# Side-chain changes in an antibody Fv against a Sphingomonas DUF6438 protein

The target is a DUF6438 domain-containing protein from Sphingomonas: MTKTLSLIALTAVLAGCTTMTDSAADGAAAATGETIRYSVSPCYGTCPVYAVTVLPNGQVTFDGQEHVAARGQQERQAGVAAYRRLAAALAPYRPMTGATAQTRCEQQVSDQQGYRIAWVGDDGRETVLTHDRGCISPTNRALNKVMDGVPAMLGLGGWIGR

The starting Fv, with heavy and light chains each numbered sequentially: VH: QVQLVQSGAEVKKPGASVKVSCKGSGYTFTNYRIHWVRQAPGQRLEWIGEISPKYGTTRYNQKFKGRVTLTVDISASTAYMELSSLRSEDTAVYYCARFVSFAWGLEIWGQGTLVTVSS VL: DVVMTQSPLSLPVTPGEPASISCRSSQSFSPVLSWWGINWYLQKPGQSPQLLIYGVSSRASGVPDRFSGSGSGTDFTLKISRVEAEDVGVYYCMQMVEDPPTFGQGTKVEIK

Structure prediction before any mutation:
Amino acid sequence: MTKTLSLIALTAVLAGCTTMTDSAADGAAAATGETIRYSVSPCYGTCPVYAVTVLPNGQVTFDGQEHVAARGQQERQAGVAAYRRLAAALAPYRPMTGATAQTRCEQQVSDQQGYRIAWVGDDGRETVLTHDRGCISPTNRALNKVMDGVPAMLGLGGWIGR
Amino acid sequence: QVQLVQSGAEVKKPGASVKVSCKGSGYTFTNYRIHWVRQAPGQRLEWIGEISPKYGTTRYNQKFKGRVTLTVDISASTAYMELSSLRSEDTAVYYCARFVSFAWGLEIWGQGTLVTVSS
Amino acid sequence: DVVMTQSPLSLPVTPGEPASISCRSSQSFSPVLSWWGINWYLQKPGQSPQLLIYGVSSRASGVPDRFSGSGSGTDFTLKISRVEAEDVGVYYCMQMVEDPPTFGQGTKVEIK
């Protein structure tokens, strides 16, 4: 008898009980969601310039442009759990589907990097938030903190170089 | 209401200098770089340079280096472009524009200042 | 300098019909750099330029959804799905990726 672990949640078709190794049908259902992309702008200094694409299945593509340890495209599997944490952390800031919006900014510091964050649906429709990291109001500080944590969440530190 | 309001039209002789002003209102002036762009009659827009009001740092299109000077007066929330050694081909509408990093682009433009250089 | 080449330079349109403007750069840009410097401006008659599209495809505030942008590498396109009378003016593409920033020649869109 060993381990009936597999008989519980994992073969439970209805629950989509989510093991990482389960059937293709369960994997397909667990991989639903929007692709999340973000990029960071240049700055008037040595800020890393790069973009990141995260698929619902946890596949990450990094594209390093300037002031990064790894130039060009890099890939890694960060796992579905990392995608879900990212999606949840960004969800409060997501605009209406199909809209392009910018964060409201009452207090701003000049010469900071911008972020472009896109949620891409299965049909290719983009929902876009643009954000200036220089915005220092409380809501914007919370978003800045989320974005500062994304590299660790996705394992990008070696590619960015900080 | 964010606005950039420029000084009025100028008529100059070749060899003179012109100083165009650009007053920002409705926002914190030091938080945004000011770019300068010109448009000669029937020609495309041409970038001249930019200035950070906070730091006074500038970047110039090499075409104009040595003839253009960008400055600011923070207390007046005003940017200035001075172009020296004017030539007839400097006849153009001169625009200031506010740069925004979320778009990496020129979001708000002044109304333009016609500078005419003729003998 | 990076040369931005627009086509056509003159575009007479009938109201209600689609319009498409091409912009080609003399050098290729990665998608990341395009998101941070490939923009479109509209200069209506007697007015200053106004930001229309930024980051290749993002509409500026207040820009109707009949305007769309697309492209990559060297080839960028602005489309108007149904031209209205208020859309007349000169459309410019711009790159702010490489120094100096440069504009296309402009495309004059006019009725009829």
């Amino acid at each position: 008898m060993t381990k009936t672990l597999s008989l519980i949640a994992l073969t439970a078709v209805l629950a989509g009980c989510t093991t990482m190794t389960d059937s293709a049908a369960d994997g397909a259902a667990a991989a639903t969601g929007e692709t999340i992309r973000y990029s960071v702008s240049p700055c008037y200094g040595t800020c890393p310039v790069y973009a990141v694409t995260v698929l619902p299945n946890g596949q990450v593509t990094f594209d390093g442009q300037e002031h990064v340890a790894a130039r060009g495209q890099q890939e890694r599997q960060a796992g579905v759990a990392a995608y879900r944490r990212l999606a949840a952390a960004l969800a409060p800031y997501r605009p209406m589907t199909g809209a392009t919006a910018q964060t409201r900014c009452e207090q701003q510091v000049s010469d900071q990097q911008g972020y472009r964050i896109a949620w891409v649906g299965d049909d290719g429709r983009e929902t876009v938030l643009t954000h200036d990291r220089g915005c220092i109001s409380p809501t914007n500080r919370a978003l800045n903190k989320v974005m500062d944590g994304v590299p660790a969440m996705l394992g990008l530190g070696g590619w960015i170089g900080r | 209401q964010v606005q950039l309001v420029q000084s009025g039209a100028e008529v100059k002789k070749p060899g003179a200098s012109v100083k165009v002003s650009c007053k920002g209102s409705g926002y914190t002036f030091t938080n945004y770089r000011i770019h300068w762009v010109r448009q000669a009659p029937g020609q495309r827009l041409e970038w001249i340079g930019e200035i950070s009001p906070k730091y006074g740092t500038t970047r110039y299109n090499q075409k104009f280096k040595g003839r253009v000077t960008l400055t600011v007066d923070i207390s007046a929330s005003t940017a200035y472009m001075e172009l020296s050694s004017l030539r007839s081909e400097d006849t153009a509408v001169y625009y200031c524009a506010r740069f925004v990093s979320f778009a990496w682009g020129l979001e708000i433009w002044g109304q333009g200042t016609l500078v005419t250089v003729s003998s | 300098d990076v040369v931005m080449t627009q086509s056509p330079l003159s575009l007479p349109v009938t109201p209600g019909e689609p319009a498409s403007i091409s912009c080609r750069s003399s050098q290729s840009f990665s998608p990341v750099l395009s998101w941070w410097g490939i923009n479109w401006y509209l200069q209506k008659p007697g007015q200053s330029p106004q930001l229309l599209i930024y980051g290749v495809s993002s509409r500026a505030s207040g820009v109707p959804d009949r305007f769309s942008g697309s492209g990559s590498g060297t080839d960028f396109t602005l489309k108007i799905s149904r031209v209205e009378a208020e859309d007349v003016g000169v459309y410019y593409c711009m790159q702010m990726v490489e120094d100096p920033p440069t504009f296309g020649q402009g495309t004059k869109v006019e009725i009829k």

All structures and binding outcomes here are computed predictions, not measurements.

## Trial 1: heavy Arg33 to His

What does histidine do at this CDR-H1 position?

Prediction: Binding is far weaker than for the starting Fv, which remains the working design. Heavy Arg33 lies against target Tyr44 and forms a salt bridge with target Asp111. Histidine, shorter and mostly uncharged, probably cannot replace that bridge, though the variant has no reliable modelled position.

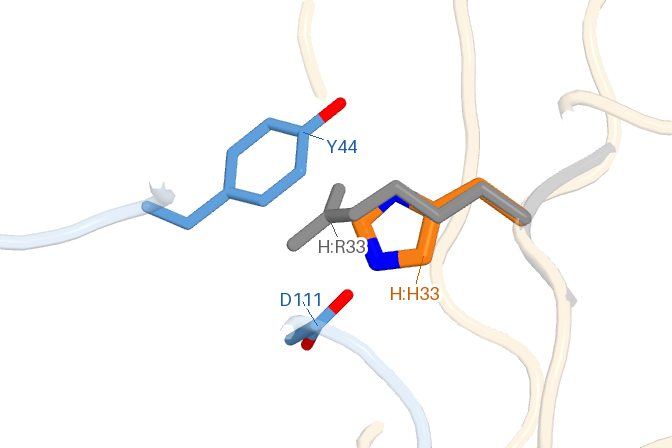
Heavy Arg33 (gray) to His (orange), with the variant overlaid on the earlier pose beside target Tyr44 and Asp111 (blue). These views use one predicted model apiece and draw its polar contacts as dashes; the text goes by what most predictions agree on, which may be fewer bonds.

## Trial 2: heavy Arg33 to Gly

What if the same position has no side chain?

Prediction: The variant scores below the working design, so arginine stays. Glycine only grazes target Tyr44, and the salt bridge disappears. The Fv shifts, bringing heavy Asn31 to target Val109 and Ser110, and heavy Tyr32 to target Asp111, but these contacts apparently do not compensate.

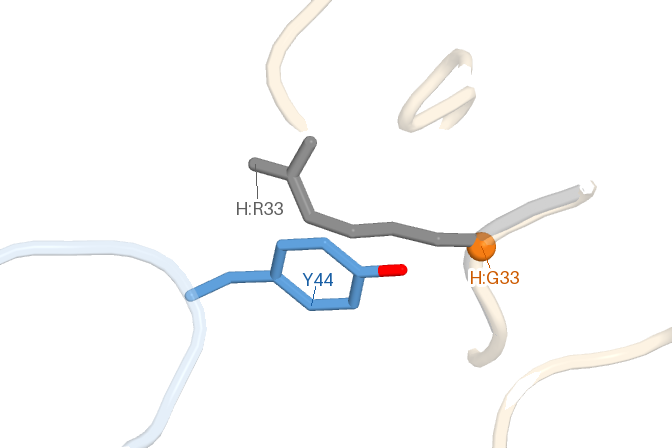
Heavy Arg33 to Gly near target Tyr44, with the old binder overlaid on the new pose.

## Trial 3: light Arg59 to Leu

How does trading a charge for a hydrophobic group in CDR-L2 fare?

Prediction: Binding is about the same, and the change is not kept. Arginine only brushes target Gly98 and Thr100, and leucine brushes Thr100, suggesting that neither contributes much.

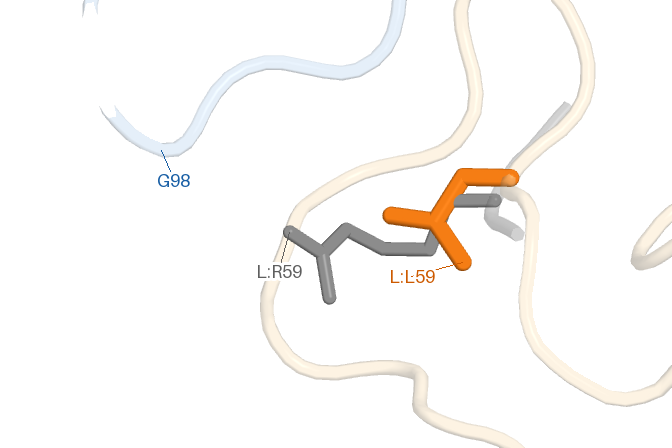
Light Arg59 to Leu near target Gly98.

## Trial 4: heavy Phe102 to Tyr

What follows from adding a hydroxyl to this CDR-H3 ring?

Prediction: The variant scores about level with the working design, so phenylalanine stays. Both rings rest against target Gln102 and Thr130. Tyrosine adds a hydrogen bond to Gln102 but loses contact with target His131, perhaps an even trade.

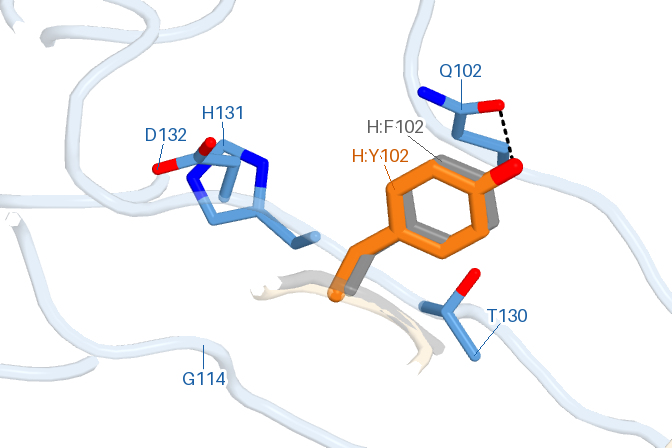
Heavy Phe102 to Tyr among target Gln102, Thr130 and His131.

## Trial 5: light Val32 to Leu

Does one more carbon matter at this CDR-L1 position?

Prediction: Leucine is predicted to bind far worse and is dropped. Valine nestles among target Tyr50, Ala51, Asp63 and Gln65. The longer leucine may fit this spot poorly, but the modelled complex is too uncertain to show how.

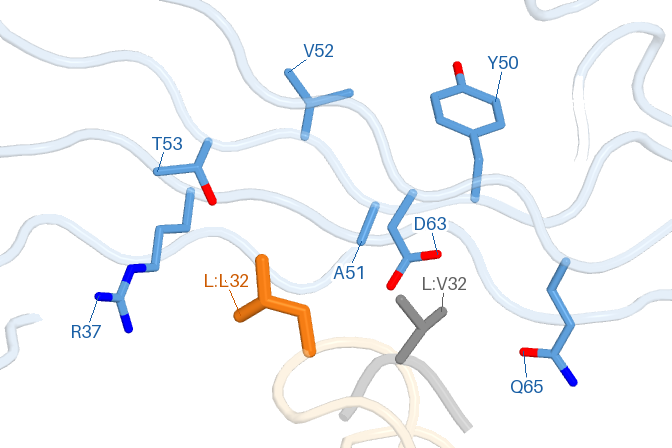
Light Val32 to Leu near target Tyr50, Ala51, Asp63 and Gln65.

## Trial 6: light Trp36 to Gln

What happens when an amide replaces this CDR-L1 indole?

Prediction: Binding is much weaker, and tryptophan stays. It spreads across target Ser39 to Pro42 and Gly114 to Arg116, hydrogen bonding to Ser39 and the Val40 backbone. The variant cannot be placed reliably. Glutamine can also form hydrogen bonds, so the broad, flat ring is probably what is missed.

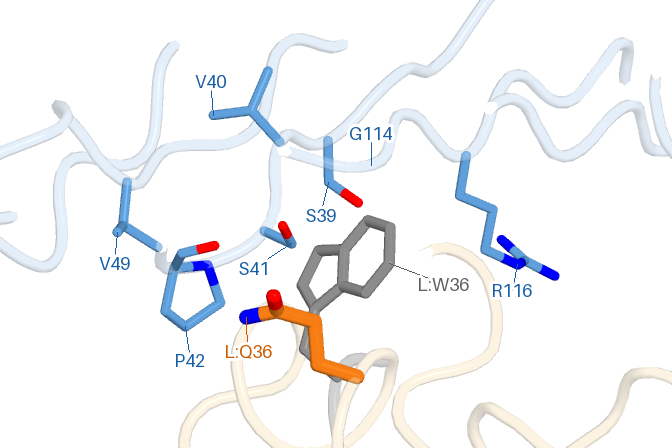
Light Trp36 to Gln, with the variant overlaid on the earlier pose near target Ser39, Val40, Pro42 and Arg116.

## Trial 7: heavy Tyr32 to Asn, heavy Phe102 to Ser, light Trp36 to Tyr

How do smaller side chains in CDR-H1, CDR-H3 and CDR-L1 fare together?

Prediction: The combination scores far below the working design and is discarded. It alters heavy Tyr32, which hydrogen bonds to target Gln108, along with the rings covering target Thr130 and Ser39. Lost aromatic surface is a plausible cause, but no dependable pose emerges and no single change can be blamed.

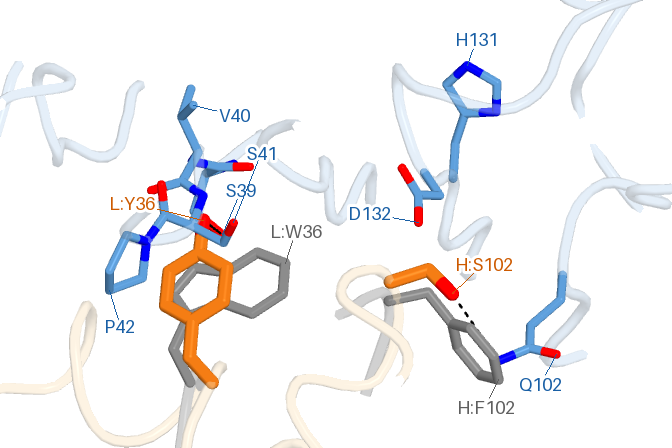
Light Trp36 to Tyr and heavy Phe102 to Ser, with target Ser39, Pro42, Gln102 and His131.

## Trial 8: heavy Ser101 to Arg

What does a long, positive side chain do here in CDR-H3?

Prediction: Binding is far weaker, so serine stays. It sits just within reach of target Gln112, Gly114 and Asp132. Arginine could in principle pair with the aspartate, but may simply lack room; its placement is unresolved.

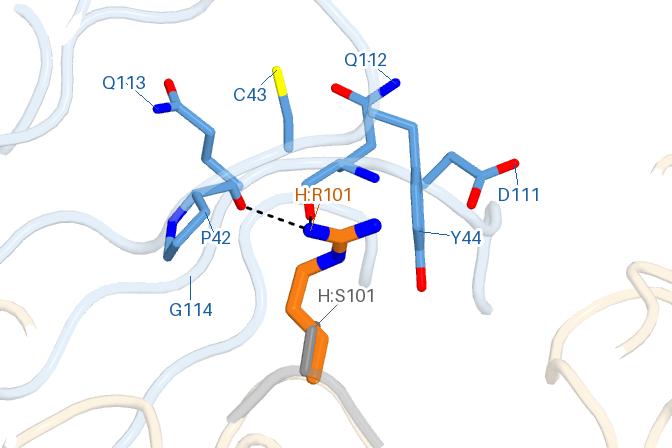
Heavy Ser101 to Arg near target Asp111, Gln112 and Gly114.

## Trial 9: light Ser30 to Tyr

What if this CDR-L1 hydroxyl sits on an aromatic ring?

Prediction: The variant is predicted to bind much worse and is set aside. Serine hydrogen bonds to target Gln65. Tyrosine holds its hydroxyl much farther out, which could break that bond or crowd the loop, though there is no trustworthy structure to check.

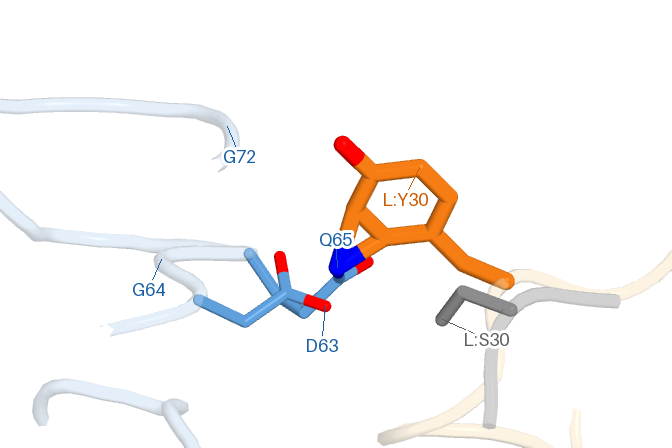
Light Ser30 to Tyr near target Asp63, Gly64 and Gln65.

## Trial 10: light Ser58 to Leu

How does a larger, nonpolar residue fare at this CDR-L2 position?

Prediction: Binding is stronger, and this becomes the working design. Serine only skims target Thr100, Arg116 and Val128, whereas leucine settles against Arg116 and Val128. The backbone of light Gly55 also gains a hydrogen bond to target Arg116.

Leucine suits both valine and the hydrocarbon stem of arginine. These gains seem to outweigh the hydrogen bonds lost from light Trp36 to the target Val40 backbone and from light Tyr54 to target Thr130.

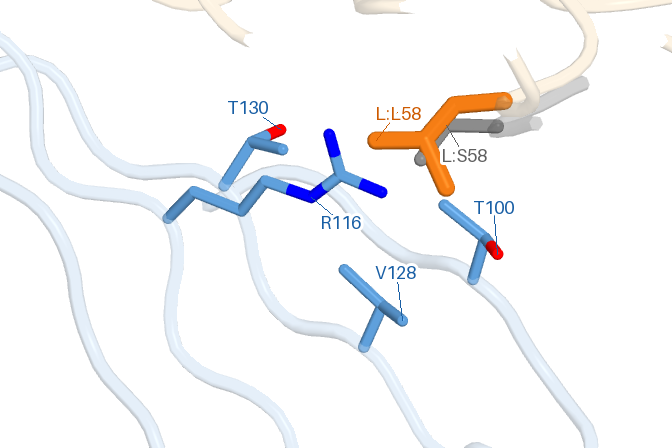
Light Ser58 to Leu beside target Thr100, Arg116, Val128 and Thr130.

## Trial 11: heavy Asn31 to Asp, light Tyr54 to Asn, light Leu58 to Tyr

What comes of changing CDR-H1, the light framework and CDR-L2 at once?

Prediction: The variant scores far below the working design, and nothing carries forward. Beforehand, heavy Asn31 meets target Gln108, light Tyr54 meets target Thr130, and light Leu58 meets target Arg116 and Val128. The new arrangement is uncertain, and the added charge, lost ring or extra bulk could each contribute.

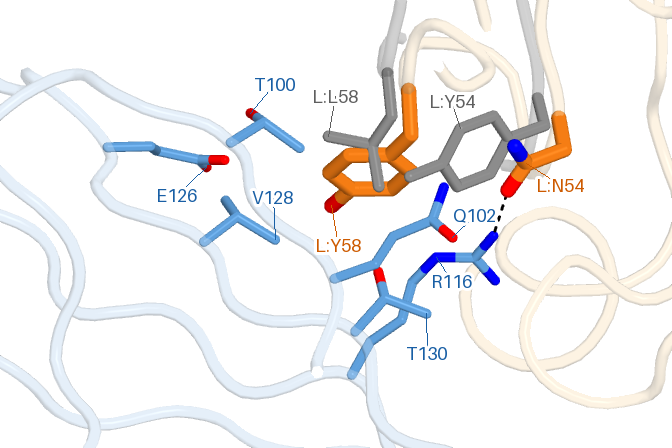
Light Leu58 to Tyr and light Tyr54 to Asn near target Arg116, Val128 and Thr130.

## Trial 12: light Val32 to Leu

How does this change fare with light Leu58 in place?

Prediction: Binding is again far weaker, and valine stays. This time leucine can be located: it keeps target Tyr50, Ala51 and Gln65, reaches Ser39 and Val49, and loses Asp63. Light Ser30 loses its hydrogen bond to target Gln65, while heavy Ser101 gains one to target Asp132. Valine's compact fit appears to matter more than extra reach.

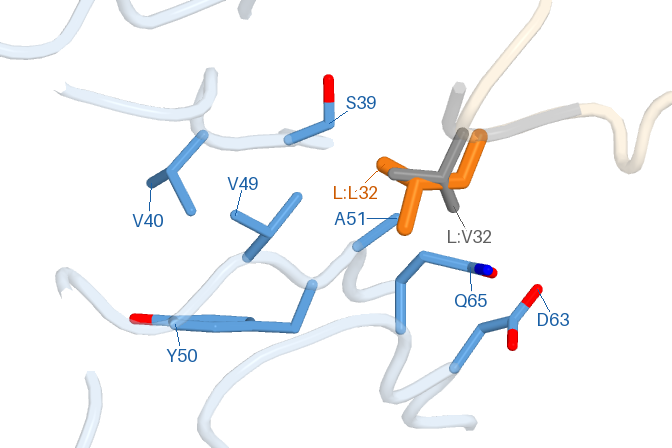
Light Val32 to Leu among target Ser39, Val49, Tyr50, Asp63 and Gln65.

## Trial 13: heavy Arg33 to Pro, heavy Phe102 to Met, light Leu58 to Phe

What is the joint effect of these CDR-H1, CDR-H3 and CDR-L2 changes?

Prediction: This design is predicted to bind far worse and is not kept. Proline cannot form the salt bridge to target Asp111, methionine removes the ring beside target Gln102 and Thr130, and phenylalanine adds bulk by target Arg116 and Val128. No reliable pose results, and the effects cannot be separated.

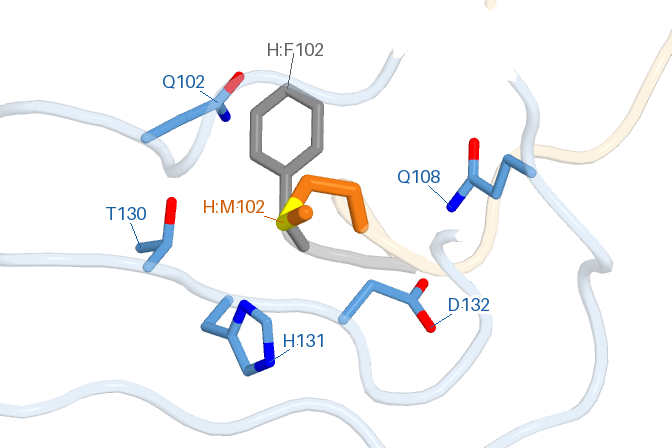
Heavy Phe102 to Met near target Gln102, Thr130 and His131.

## Trial 14: heavy Trp104 to Arg

What happens when this CDR-H3 aromatic becomes charged?

Prediction: Binding is essentially unchanged, so the working design stands. Tryptophan leans on target Ser41 and Pro42, while arginine makes only glancing contact around target Gln108 and Asp132. Elsewhere, heavy His35 replaces heavy Glu50 in hydrogen bonding to target Tyr44, and heavy Tyr32 loses its bond to target Gln108. Gains and losses seem to cancel.

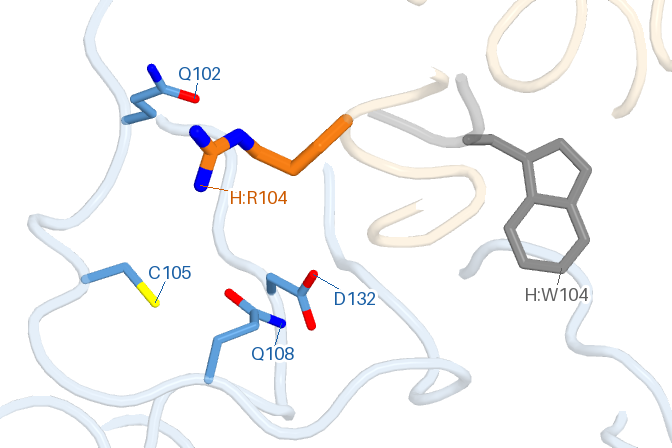
Heavy Trp104 to Arg near target Gln102, Cys105, Gln108 and Asp132, with the old binder overlaid on the new pose.

## Trial 15: heavy Asn31 to Val, heavy Trp104 to Arg, light Pro31 to Lys

What if that arginine comes with changes in CDR-H1 and CDR-L1?

Prediction: The combination scores above the working design and replaces it. Heavy Val31 extends asparagine's contact with target Gln108 to Val109 and Ser110. Heavy Arg104 hardly engages the target, and light position 31 has no consistent contact before or after.

Heavy Phe99, Val100 and Ser101 pick up target Tyr44, Gln108 and Asp132 respectively, while heavy Tyr32 loses its hydrogen bond and heavy Phe102 loses packing. Arginine alone is neutral, so the gain probably needs at least one of its companions, but which is unknown.

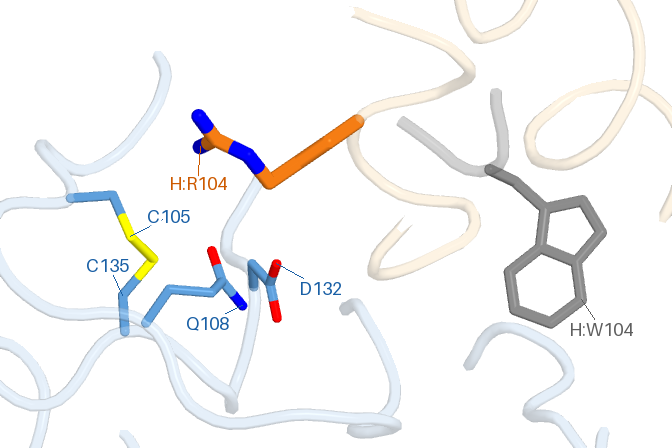
Heavy Trp104 to Arg near target Cys105, Gln108, Asp132 and Cys135, with the old binder overlaid on the new pose.

## Trial 16: heavy Gly105 to Ile

What does a branched side chain do in place of this CDR-H3 glycine?

Prediction: Binding is stronger, and the change is kept. Neither residue touches the target consistently, so direct contact does not explain it. Heavy Tyr32 regains its hydrogen bond to target Gln108 and heavy Phe102 meets target Gln102 and Gly114, while heavy Val31 and Val100 give up their recent gains. Isoleucine may act by limiting the loop's flexibility.

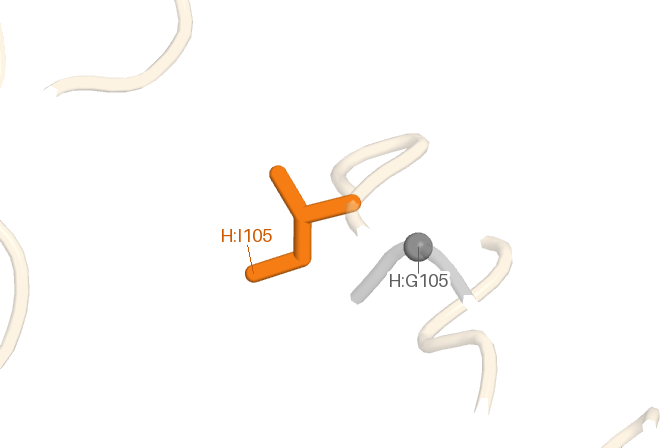
Heavy Gly105 to Ile, with no target residue close enough to draw.

## The final design

The design from trial 16 is the best overall, with a confidently modelled interface and far stronger predicted binding than the start. It carries heavy Asn31 to Val, Trp104 to Arg and Gly105 to Ile, plus light Pro31 to Lys and Ser58 to Leu.

Its sequence: VH: QVQLVQSGAEVKKPGASVKVSCKGSGYTFTVYRIHWVRQAPGQRLEWIGEISPKYGTTRYNQKFKGRVTLTVDISASTAYMELSSLRSEDTAVYYCARFVSFARILEIWGQGTLVTVSS VL: DVVMTQSPLSLPVTPGEPASISCRSSQSFSKVLSWWGINWYLQKPGQSPQLLIYGVSLRASGVPDRFSGSGSGTDFTLKISRVEAEDVGVYYCMQMVEDPPTFGQGTKVEIK

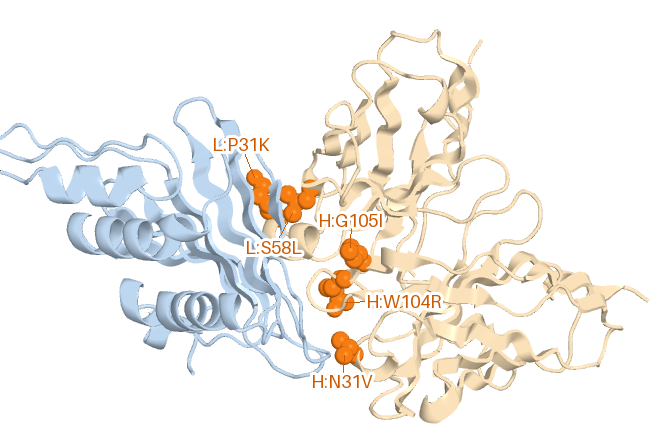
The final complex, with the target pale blue, the binder pale orange and side chains that differ from the start as orange spheres.

## What this target wants from a binder

On the light chain, the predictions favor a broad Trp36 over target Ser39 to Pro42, a compact Val32 beside target Tyr50 and Ala51, and a small, polar Ser30 facing target Gln65. They also favor an aliphatic Leu58 against target Arg116 and Val128.

On the heavy chain, they favor a positive Arg33 paired with target Asp111, and a ring, Phe or Tyr, at position 102 against target Gln102 and Thr130. The final model also has hydrogen bonds from heavy Tyr32 to target Gln108 and heavy Glu50 to target Tyr44, although neither is tested alone. Away from direct contact, isoleucine is preferred to glycine at heavy 105.

The predictions argue against replacing heavy Arg33, shrinking light Trp36, or adding bulk at light Ser30, light Val32 or heavy Ser101. Light 59 and heavy 104 appear more tolerant.